Changes to a nanobody designed against ClpS

The target was the bacterial ATP-dependent Clp protease adapter protein ClpS: MSEDDKSPRRIKPDRDGQTAVLDRPKLKRPPLYKVILLNDDYTTQEFVVLILRKFFQKNMEQSIELMRAVHNTGRGVAGVYPYDIAVTKVKQVENLAQQFEMPLRLTIEAE

The starting nanobody, numbered sequentially like the target rather than by an antibody scheme: QVQLQESGGGSVQPGGSLTLSCAASGYDIIPPVMGWFRQAPGKENEGVAAISLVFGTTTYADSVKGRFTISRDNAKDTVYLRMNSLKPEDTAIYYCASSVAGGYGRDGFNYWGQGTQVTVSS

Predicted structure:
């Protein structure tokens, strides 16, 4: 059974007056996208913490934890957003990184 | 935009002490590294001390180690340079600077204060 169509169904009477299966309204959530930070050898740890706090609403402890995860595993999820917001976040970070000559890269993946 | 304002400069005799303050404003997230640089007459600008506001680590120029201490109040947007055992060679204009990208060399510091004069003489 497709997970995209799992919505609660309401019970409706059928034409014969017998109890019918509840016909649940279909729930369509907007697609969400992960914004992914990729590790590199040149972007400073302080810069990664800065962008996480500035653009992804992480506090200091959360930002350090994620920065270290990106360093140790090669990648990390900075946040999950609707597509237009995810694109905006990537552009904001890329603009700041270019200003300060950081090669930091971000990607967007469907959740 | 980031603005940095130094205070605490002045004249003192050799062996004396001064504490410089740098108030930072105009940002939504404080820059992750702040530091002090100085320029004596006829000399190039040189790094004195820097502190990471993320990790708390400090660095010092060899000429000031053991005499100067950089610190920050975590509740304030202010960085301090406590200067003890001052020498005539410490006479300079002292500049506060901040690094958005987290670099520690002079080229990594993006915003600069106007400077405060420190004079050490008899």
């Amino acid at each position: 059974m497709s997970e995209d169509d799992k919505s609660p169904r309401r019970i409706k009477p059928d034409r014969d007056g017998q109890t019918a299966v509840l016909d649940r309204p279909k729930l369509k959530r907007p697609p969400l996208y992960k914004v992914i930070l990729l590790n590199d050898d040149y972007t400073t740890q302080e810069f990664v913490v800065l962008i996480l706090r500035k653009f992804f609403q992480k506090n200091m402890e959360q930002s350090i934890e994620l920065m270290r995860a990106v360093h140790n595993t090669g990648r990390g999820v900075a946040g999950v957003y609707p597509y237009d917001i995810a694109v905006t976040k990537v552009k904001q970070v890329e603009n700041l990184a270019q200003q300060f000559e950081m090669p930091l890269r971000l990607t967007i993946e469907a959740e | 935009q980031v603005q940095l304002q130094e205070s605490g400069g002045g004249s003192v005799q050799p062996g004396g002490s001064l504490t410089l303050s740098c108030a930072a404003s105009g940002y939504d997230i404080i820059p992750p590294v702040m530091g002090w640089f100085r320029q004596a007459p006829g000399k190039e600008n040189e790094g004195v001390a820097a502190i990471s506001l993320v990790f708390g680590t400090t660095t010092y120029a060899d000429s000031v180690k053991g005499r100067f201490t950089i610190s920050r109040d975590n509740a304030k947007d202010t960085v301090y340079l406590r200067m003890n055992s001052l020498k005539p060679e410490d006479t300079a204009i002292y500049y506060c600077a901040s690094s958005v990208a987290g670099g520690y060399g002079r080229d990594g510091f993006n915003y600069w204060g106007q400077g405060t004069q420190v004079t050490v003489s008899s």

All structures and binding effects described here were computed, not measured.

1. The change Asp28→Pro replaced a residue in the binder's CDR1 that formed a salt bridge with the target's Lys54. With this change, predicted binding went down sharply. The variant could not be placed on the target with confidence. Proline lacks a charge and restricts the backbone, and either property may have unsettled the loop.

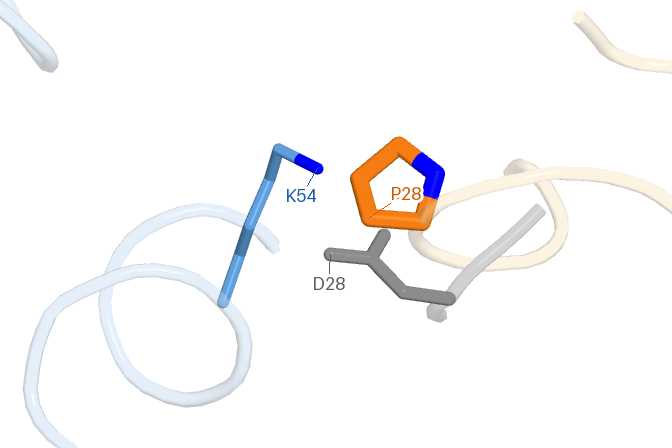
Asp28→Pro near the target's Lys54, laid onto the earlier design's pose, with the old side chain gray, the new one orange and target residues blue. Throughout, dashed lines are the polar contacts of just the one model drawn; a bond that most other predictions lack is treated as absent in the text.

2. Tyr104→Arg altered a CDR3 residue that hydrogen-bonded to the target's Glu46. Once it was introduced, the modelled interaction strengthened, and this variant became the best design so far. Arg104 formed a salt bridge with the same glutamate, so the gain probably came from giving an exposed acid an oppositely charged partner.

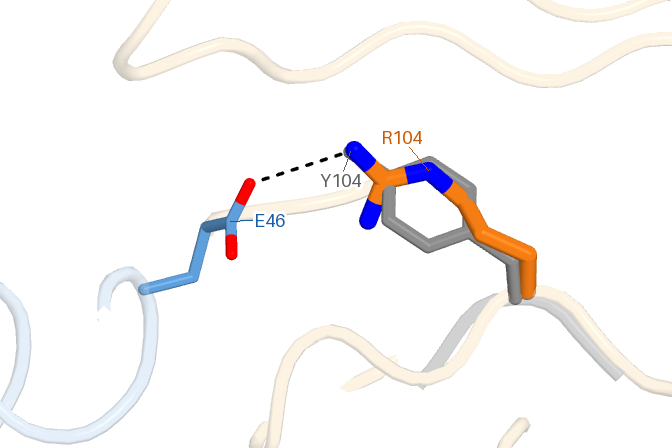
Tyr104→Arg with the target's Glu46.

3. Ala101→Gly removed the methyl group of a CDR3 residue that lay against the target's Met102 and made a backbone hydrogen bond to its Thr44. Following this change, the binder was predicted to bind far less tightly. No reliable pose emerged. Glycine can make the same backbone bond, which suggests that the lost packing or added flexibility was responsible.

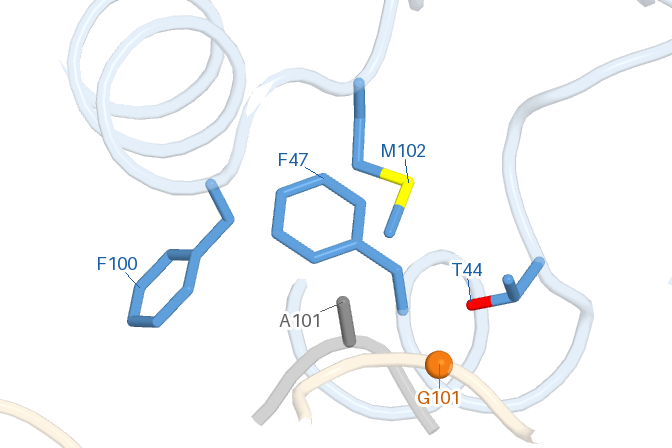
Ala101→Gly with the target's Thr44, Phe47, Phe100 and Met102.

4. Pro32→Ala replaced a CDR1 residue that rested against the target's Glu46. The computed verdict was strongly destabilizing for binding. The position of the binder became uncertain, leaving no contacts to interpret. In this particular sequence, the proline ring may have helped hold CDR1 in shape.

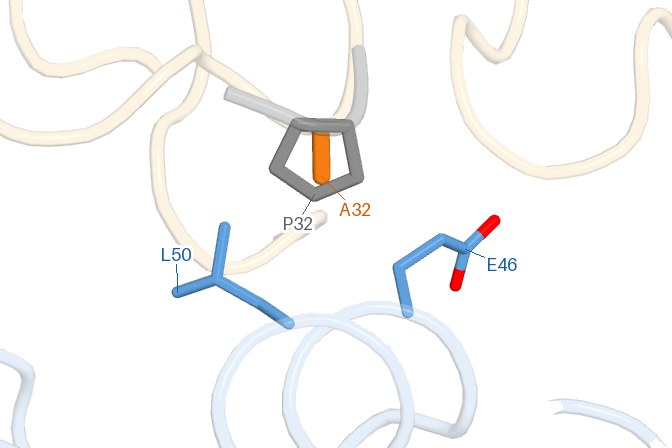
Pro32→Ala with the target's Glu46 and Leu50.

5. This variant combined Asp28→Tyr, Phe55→Met and Ala101→Leu. The binder's Asp28 had paired with the target's Lys54, and Phe55 in CDR2 had covered the target's Gln45, Glu46 and Met67. Ala101 had met the target's Thr44 and Met102. With these changes, predicted binding fell steeply, and no dependable complex was obtained. The lost charge, the lost ring or crowding at position 101 could each have contributed.

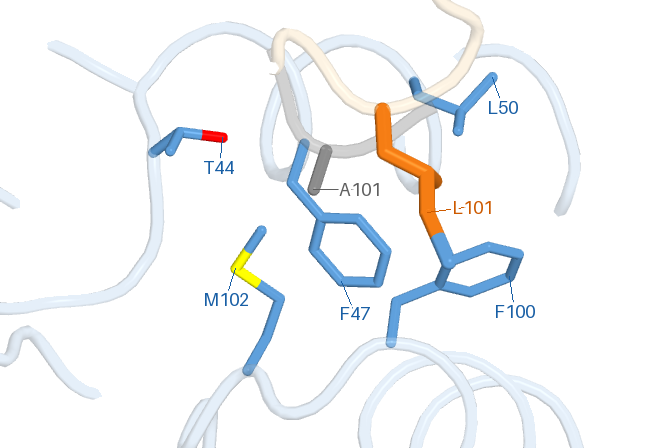
Ala101→Leu with the target's Thr44, Phe47, Leu50, Phe100 and Met102.

6. Val33→Thr, Gly102→Tyr and Arg104→Gln were made together. The binder's Val33 had leaned on the target's Glu46, Gly102 had grazed its Thr44 and Glu46, and Arg104 had formed the salt bridge to Glu46. Once these changes were in, the modelled interaction weakened greatly, with no trustworthy pose. Adding bulk and removing a positive charge around the same glutamate may both have been costly, but their effects could not be separated.

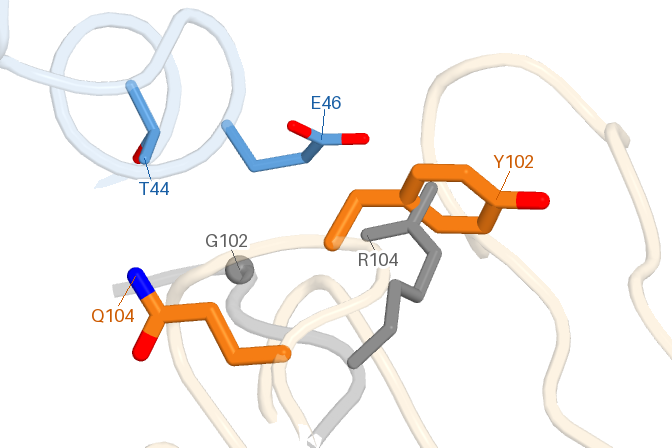
Gly102→Tyr and Arg104→Gln near the target's Thr44 and Glu46, laid onto the earlier design's pose.

7. Ala101→Leu, Gly102→His and Tyr111→Phe all lay in CDR3. The binder's Ala101 had contacted the target's Thr44 and Met102, while Gly102 had only brushed its Thr44 and Glu46, and Tyr111 its Phe100. The variant was expected to bind far less tightly, and its placement was unresolved. Enlarging neighbouring small residues plausibly crowded the loop, although no single change could be blamed.

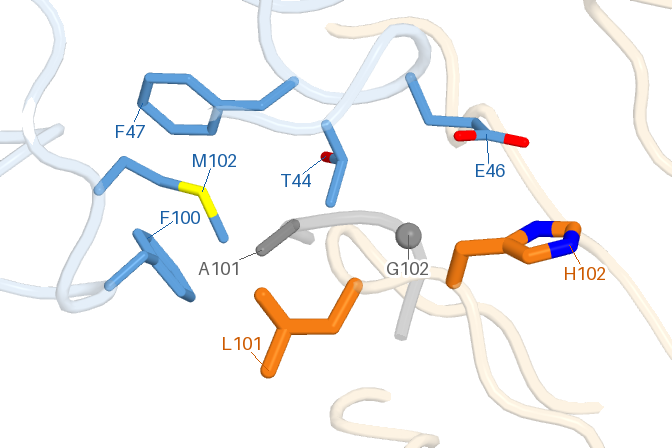
Ala101→Leu and Gly102→His with the target's Thr44, Glu46, Phe47, Phe100 and Met102.

8. Ile29→Asp replaced a CDR1 side chain that nestled against the target's Leu50, Arg53 and Lys54. The prediction was a large destabilization of binding, and no credible pose was found. An acid might seem to suit arginine and lysine, but their side chains also have long nonpolar stems. Together with leucine, these probably offered a surface better matched to a hydrophobic residue.

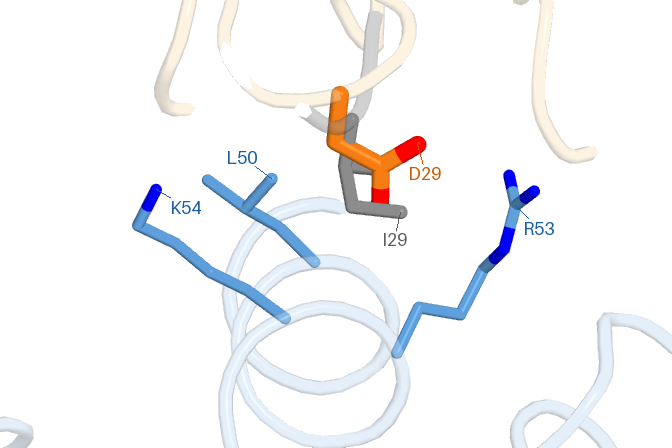
Ile29→Asp with the target's Leu50, Arg53 and Lys54.

9. Ile29→Val, Ile30→Gly and Ser99→Asp came together. The binder's Ile29 had lain against the target's Leu50, Arg53 and Lys54, Ile30 had skimmed Leu50, and Ser99 in CDR3 had no lasting contact. With these changes, computed binding dropped a long way. Val29 kept the target's Arg53 and Lys54 but lost Leu50, Gly30 only grazed Leu50 and Arg53, and Asp99 found no partner. The binder's Val33 and Arg104 also lost their hold on the target's Glu46, and Ala101 its packing on Met102. Such scattered losses suggested a disturbance of the whole fit.

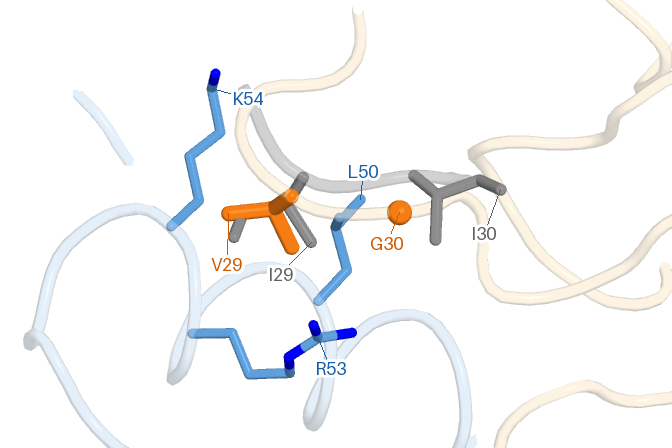
Ile29→Val and Ile30→Gly with the target's Leu50, Arg53 and Lys54.

10. Asp28→Thr put a neutral residue in place of the binder's salt bridge partner for the target's Lys54. Once it was introduced, the predicted interaction weakened. Thr28 hardly reached the lysine, although the binder's Phe55 gained contact with the target's Ile64. Losing the charge pair probably outweighed that extra packing in this design.

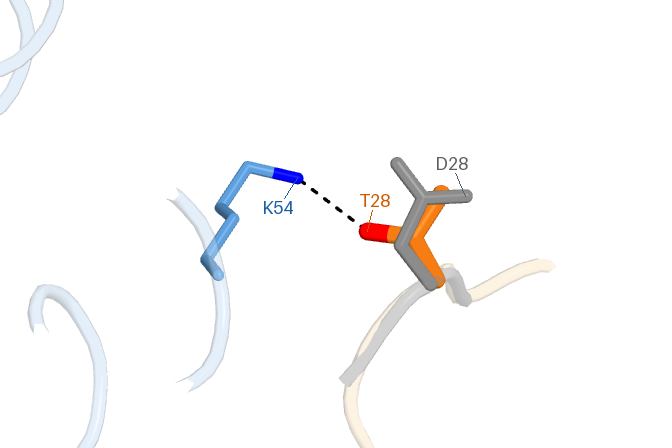
Asp28→Thr with the target's Lys54.

11. This variant combined Ile30→Glu, Pro32→Ala and Val100→Ile. The binder's Ile30 had lightly touched the target's Leu50, Pro32 had rested on its Glu46, and Val100 in CDR3 had packed against its Phe47 and Phe100. Following these changes, the binder was predicted to bind more tightly, and it became the best design so far. Glu30 had no steady partner, Ala32 stayed on the target's Glu46, and Ile100 kept only its Phe100. The binder's Ala101 gained the target's Phe47 and Phe100, and Phe55 gained its Ile64. Meanwhile Asp28 lost its salt bridge, and Ile29 lost the target's Arg53 and Lys54. Better nonpolar packing may have compensated, but no one change could be credited. Pro32→Ala had been very costly alone, so its effect evidently depended on the surrounding sequence.

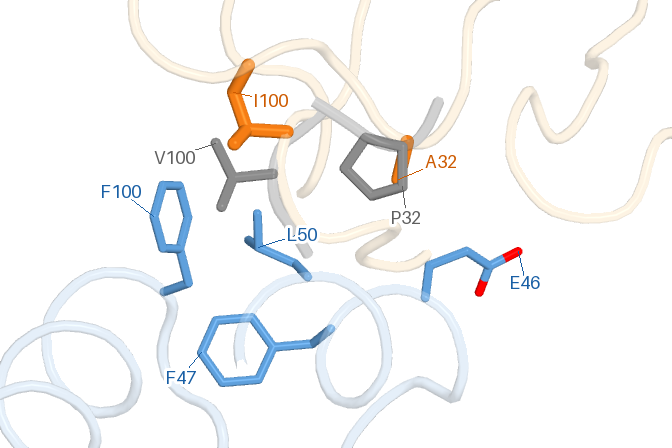
Val100→Ile and Pro32→Ala with the target's Glu46, Phe47, Leu50 and Phe100.

12. Gly108→Ser altered a CDR3 residue with no regular contact with the target. The computed verdict was stabilizing for binding, and the variant became the best design so far. Ser108 made no regular contact either, so the contacts did not explain the gain. Serine may have limited the loop's flexibility.

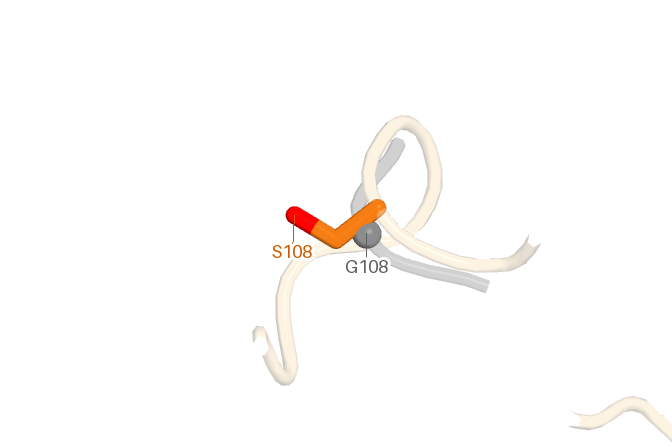
Gly108→Ser, with no target residue close enough to be drawn.

13. Ile100→Leu, Gly102→Phe and Arg104→Tyr were made together in CDR3. The binder's Ile100 had packed against the target's Phe100, Gly102 had brushed its Thr44 and Glu46, and Arg104 had paired with Glu46. With these changes, predicted binding went far down, and the binder had no convincing placement. Like variant 6, this one added a ring at position 102 and removed the charge at 104, either of which could have hurt.

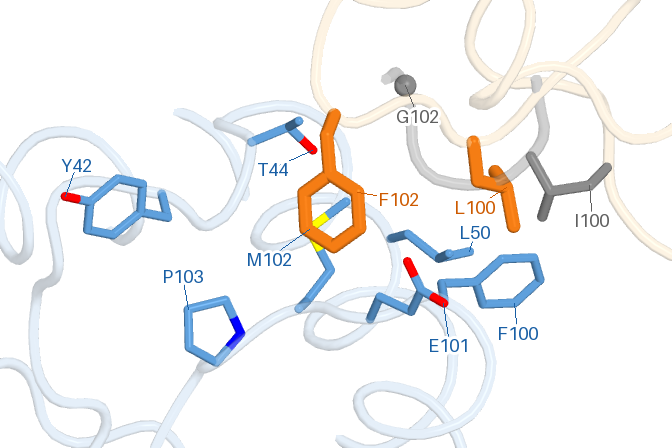
Ile100→Leu and Gly102→Phe near the target's Thr44, Phe100 and Met102, laid onto the earlier design's pose.

14. Leu53→Thr replaced a CDR2 residue that had no persistent contact with the target. Once it was introduced, the modelled interaction strengthened, making this the best design so far. Thr53 only skimmed the target's Leu50, and the larger differences lay in CDR1. The binder's Glu30 now packed against the target's Leu50 and formed a salt bridge with its Arg53, while Asp28 gained a backbone hydrogen bond to its Lys54. The binder's Ala101 lost the target's Phe100. The smaller side chain may have let CDR1 settle closer to the target's helix.

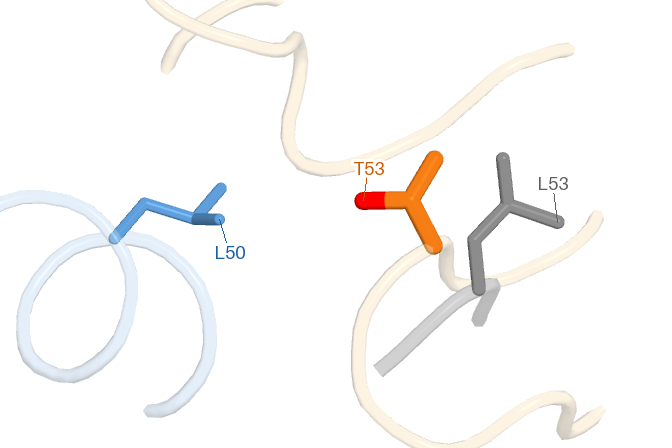
Leu53→Thr with the target's Leu50.

15. Gly102→Phe was made alone, at a binder position that just touched the target's Thr44. Following it, the binder was expected to bind far less tightly, and no reliable pose remained. This isolated a cost of phenylalanine and agreed with the earlier variants carrying large residues here. The loop probably had little room, or needed a backbone shape that glycine adopts most easily.

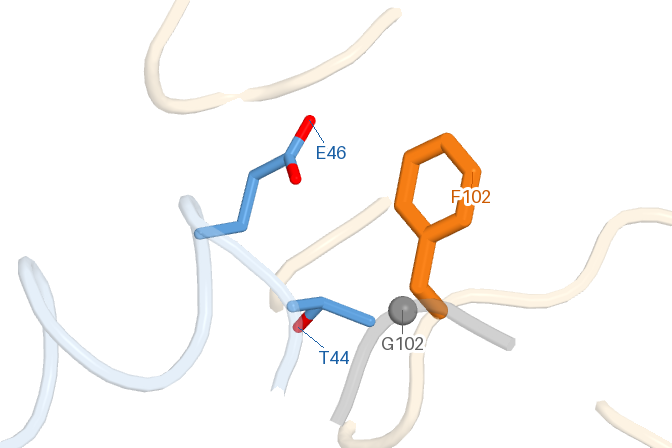
Gly102→Phe with the target's Thr44 and Glu46.

16. Ile100→Pro replaced the binder side chain lying against the target's Phe100. The change was predicted to destabilize binding. Pro100 still met that ring and the binder's Ala101 regained it, but Val54 in CDR2 lost the target's Ile64. Proline may have reshaped CDR3 enough to shift the binder, though the contacts offered only a partial explanation.

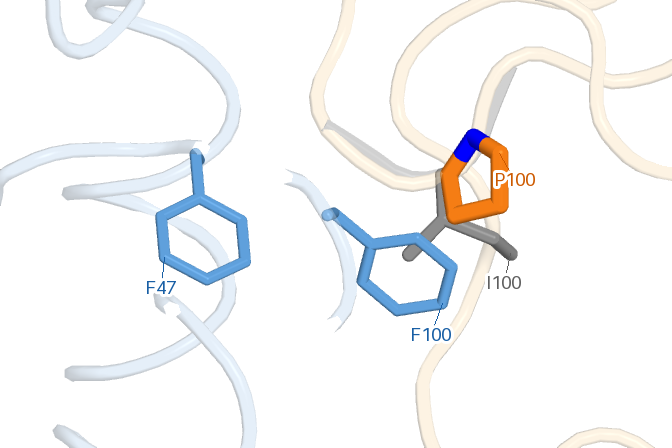
Ile100→Pro with the target's Phe47 and Phe100.

17. This variant combined Glu30→Phe with the reversions Ala32→Pro and Ile100→Val. The binder's Glu30 had engaged the target's Leu50 and Arg53, Ala32 its Glu46, and Ile100 its Phe100. With these changes, computed binding fell sharply. Phe30 made no lasting contact, and the binder's Asp28 lost its backbone bond to the target's Lys54. Pro32 touched the target's Glu46 and Leu50, and Val100 kept its Phe100. The lost polar bonds of CDR1 were a plausible cause, although the changes were not separated.

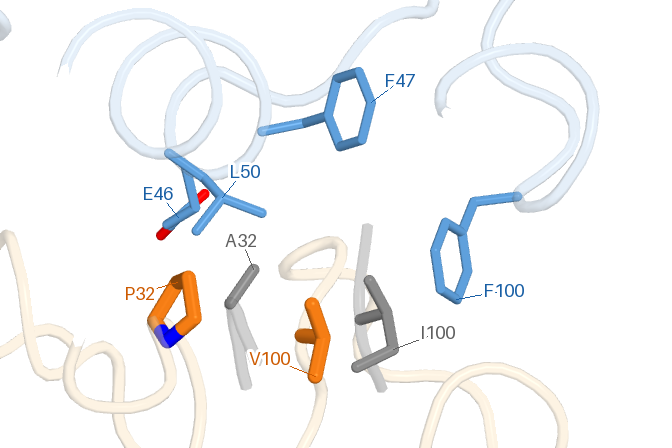
Ala32→Pro and Ile100→Val with the target's Glu46, Phe47, Leu50 and Phe100.

18. Phe55→Leu replaced the CDR2 ring that spanned the target's Gln45, Glu46, Ile64 and Met67. Once it was introduced, the predicted interaction weakened greatly. Leu55 kept the other partners but lost Met67. The binder's Asp28 and Ile29 also lost the target's Lys54, and Glu30 its Leu50, while Ala101 gained its Phe100. The broad aromatic ring probably anchored the binder in a way that also supported CDR1.

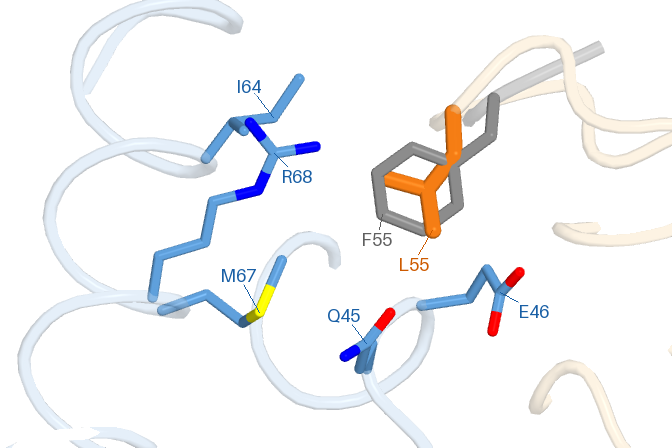
Phe55→Leu with the target's Gln45, Glu46, Ile64, Met67 and Arg68.

The best design overall was variant 14, which was predicted to bind far better than the start and had a confidently modelled interface. It carried Ile30→Glu, Pro32→Ala, Leu53→Thr, Val100→Ile, Tyr104→Arg and Gly108→Ser.

Its sequence was: QVQLQESGGGSVQPGGSLTLSCAASGYDIEPAVMGWFRQAPGKENEGVAAISTVFGTTTYADSVKGRFTISRDNAKDTVYLRMNSLKPEDTAIYYCASSIAGGRGRDSFNYWGQGTQVTVSS

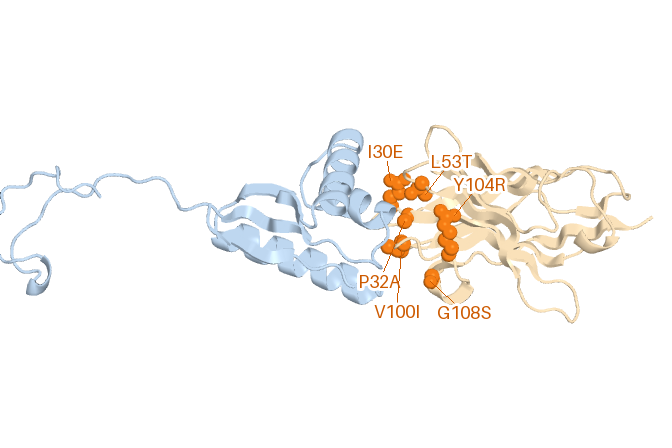
The final complex, with the target pale blue, the binder pale orange and the side chains that differ from the start as orange spheres.

Against ClpS, the predictions favored nonpolar packing on a mostly helical surface, supported by well-placed polar groups. In CDR1, hydrophobic Ile29 covered the target's Leu50, Ile51, Lys54 and Leu96. Acids suited the positions on either side, with Glu30 pairing with the target's Arg53 and Asp28 making a backbone hydrogen bond to its Lys54. In CDR2, aromatic Phe55 reached the target's Ile64 and Met67, Val54 packed against its Val49, Leu50 and Ile64, and threonine was preferred to leucine at position 53.

The target's Glu46 was a focal point, hydrogen-bonded by the binder's Ser52 and covered by Ala32, Val54 and Phe55. Arginine was favored over tyrosine at binder position 104, although its salt bridge to Glu46 was not among the final model's steady contacts. Elsewhere in CDR3, Ile100 and Asn110 met the target's Phe100, and small Ala101 bonded to its Thr44 through the backbone while packing against its Phe47 and Met102. Serine was preferred to glycine at position 108, away from the interface.

The predictions argued against proline at binder positions 28 and 100, threonine at 28, an acid at 29, leucine at 55, glycine at 101 and a bulky ring at 102. Leucine at 101 appeared only in poorly performing combinations, and alanine at 32 was favored only alongside other changes.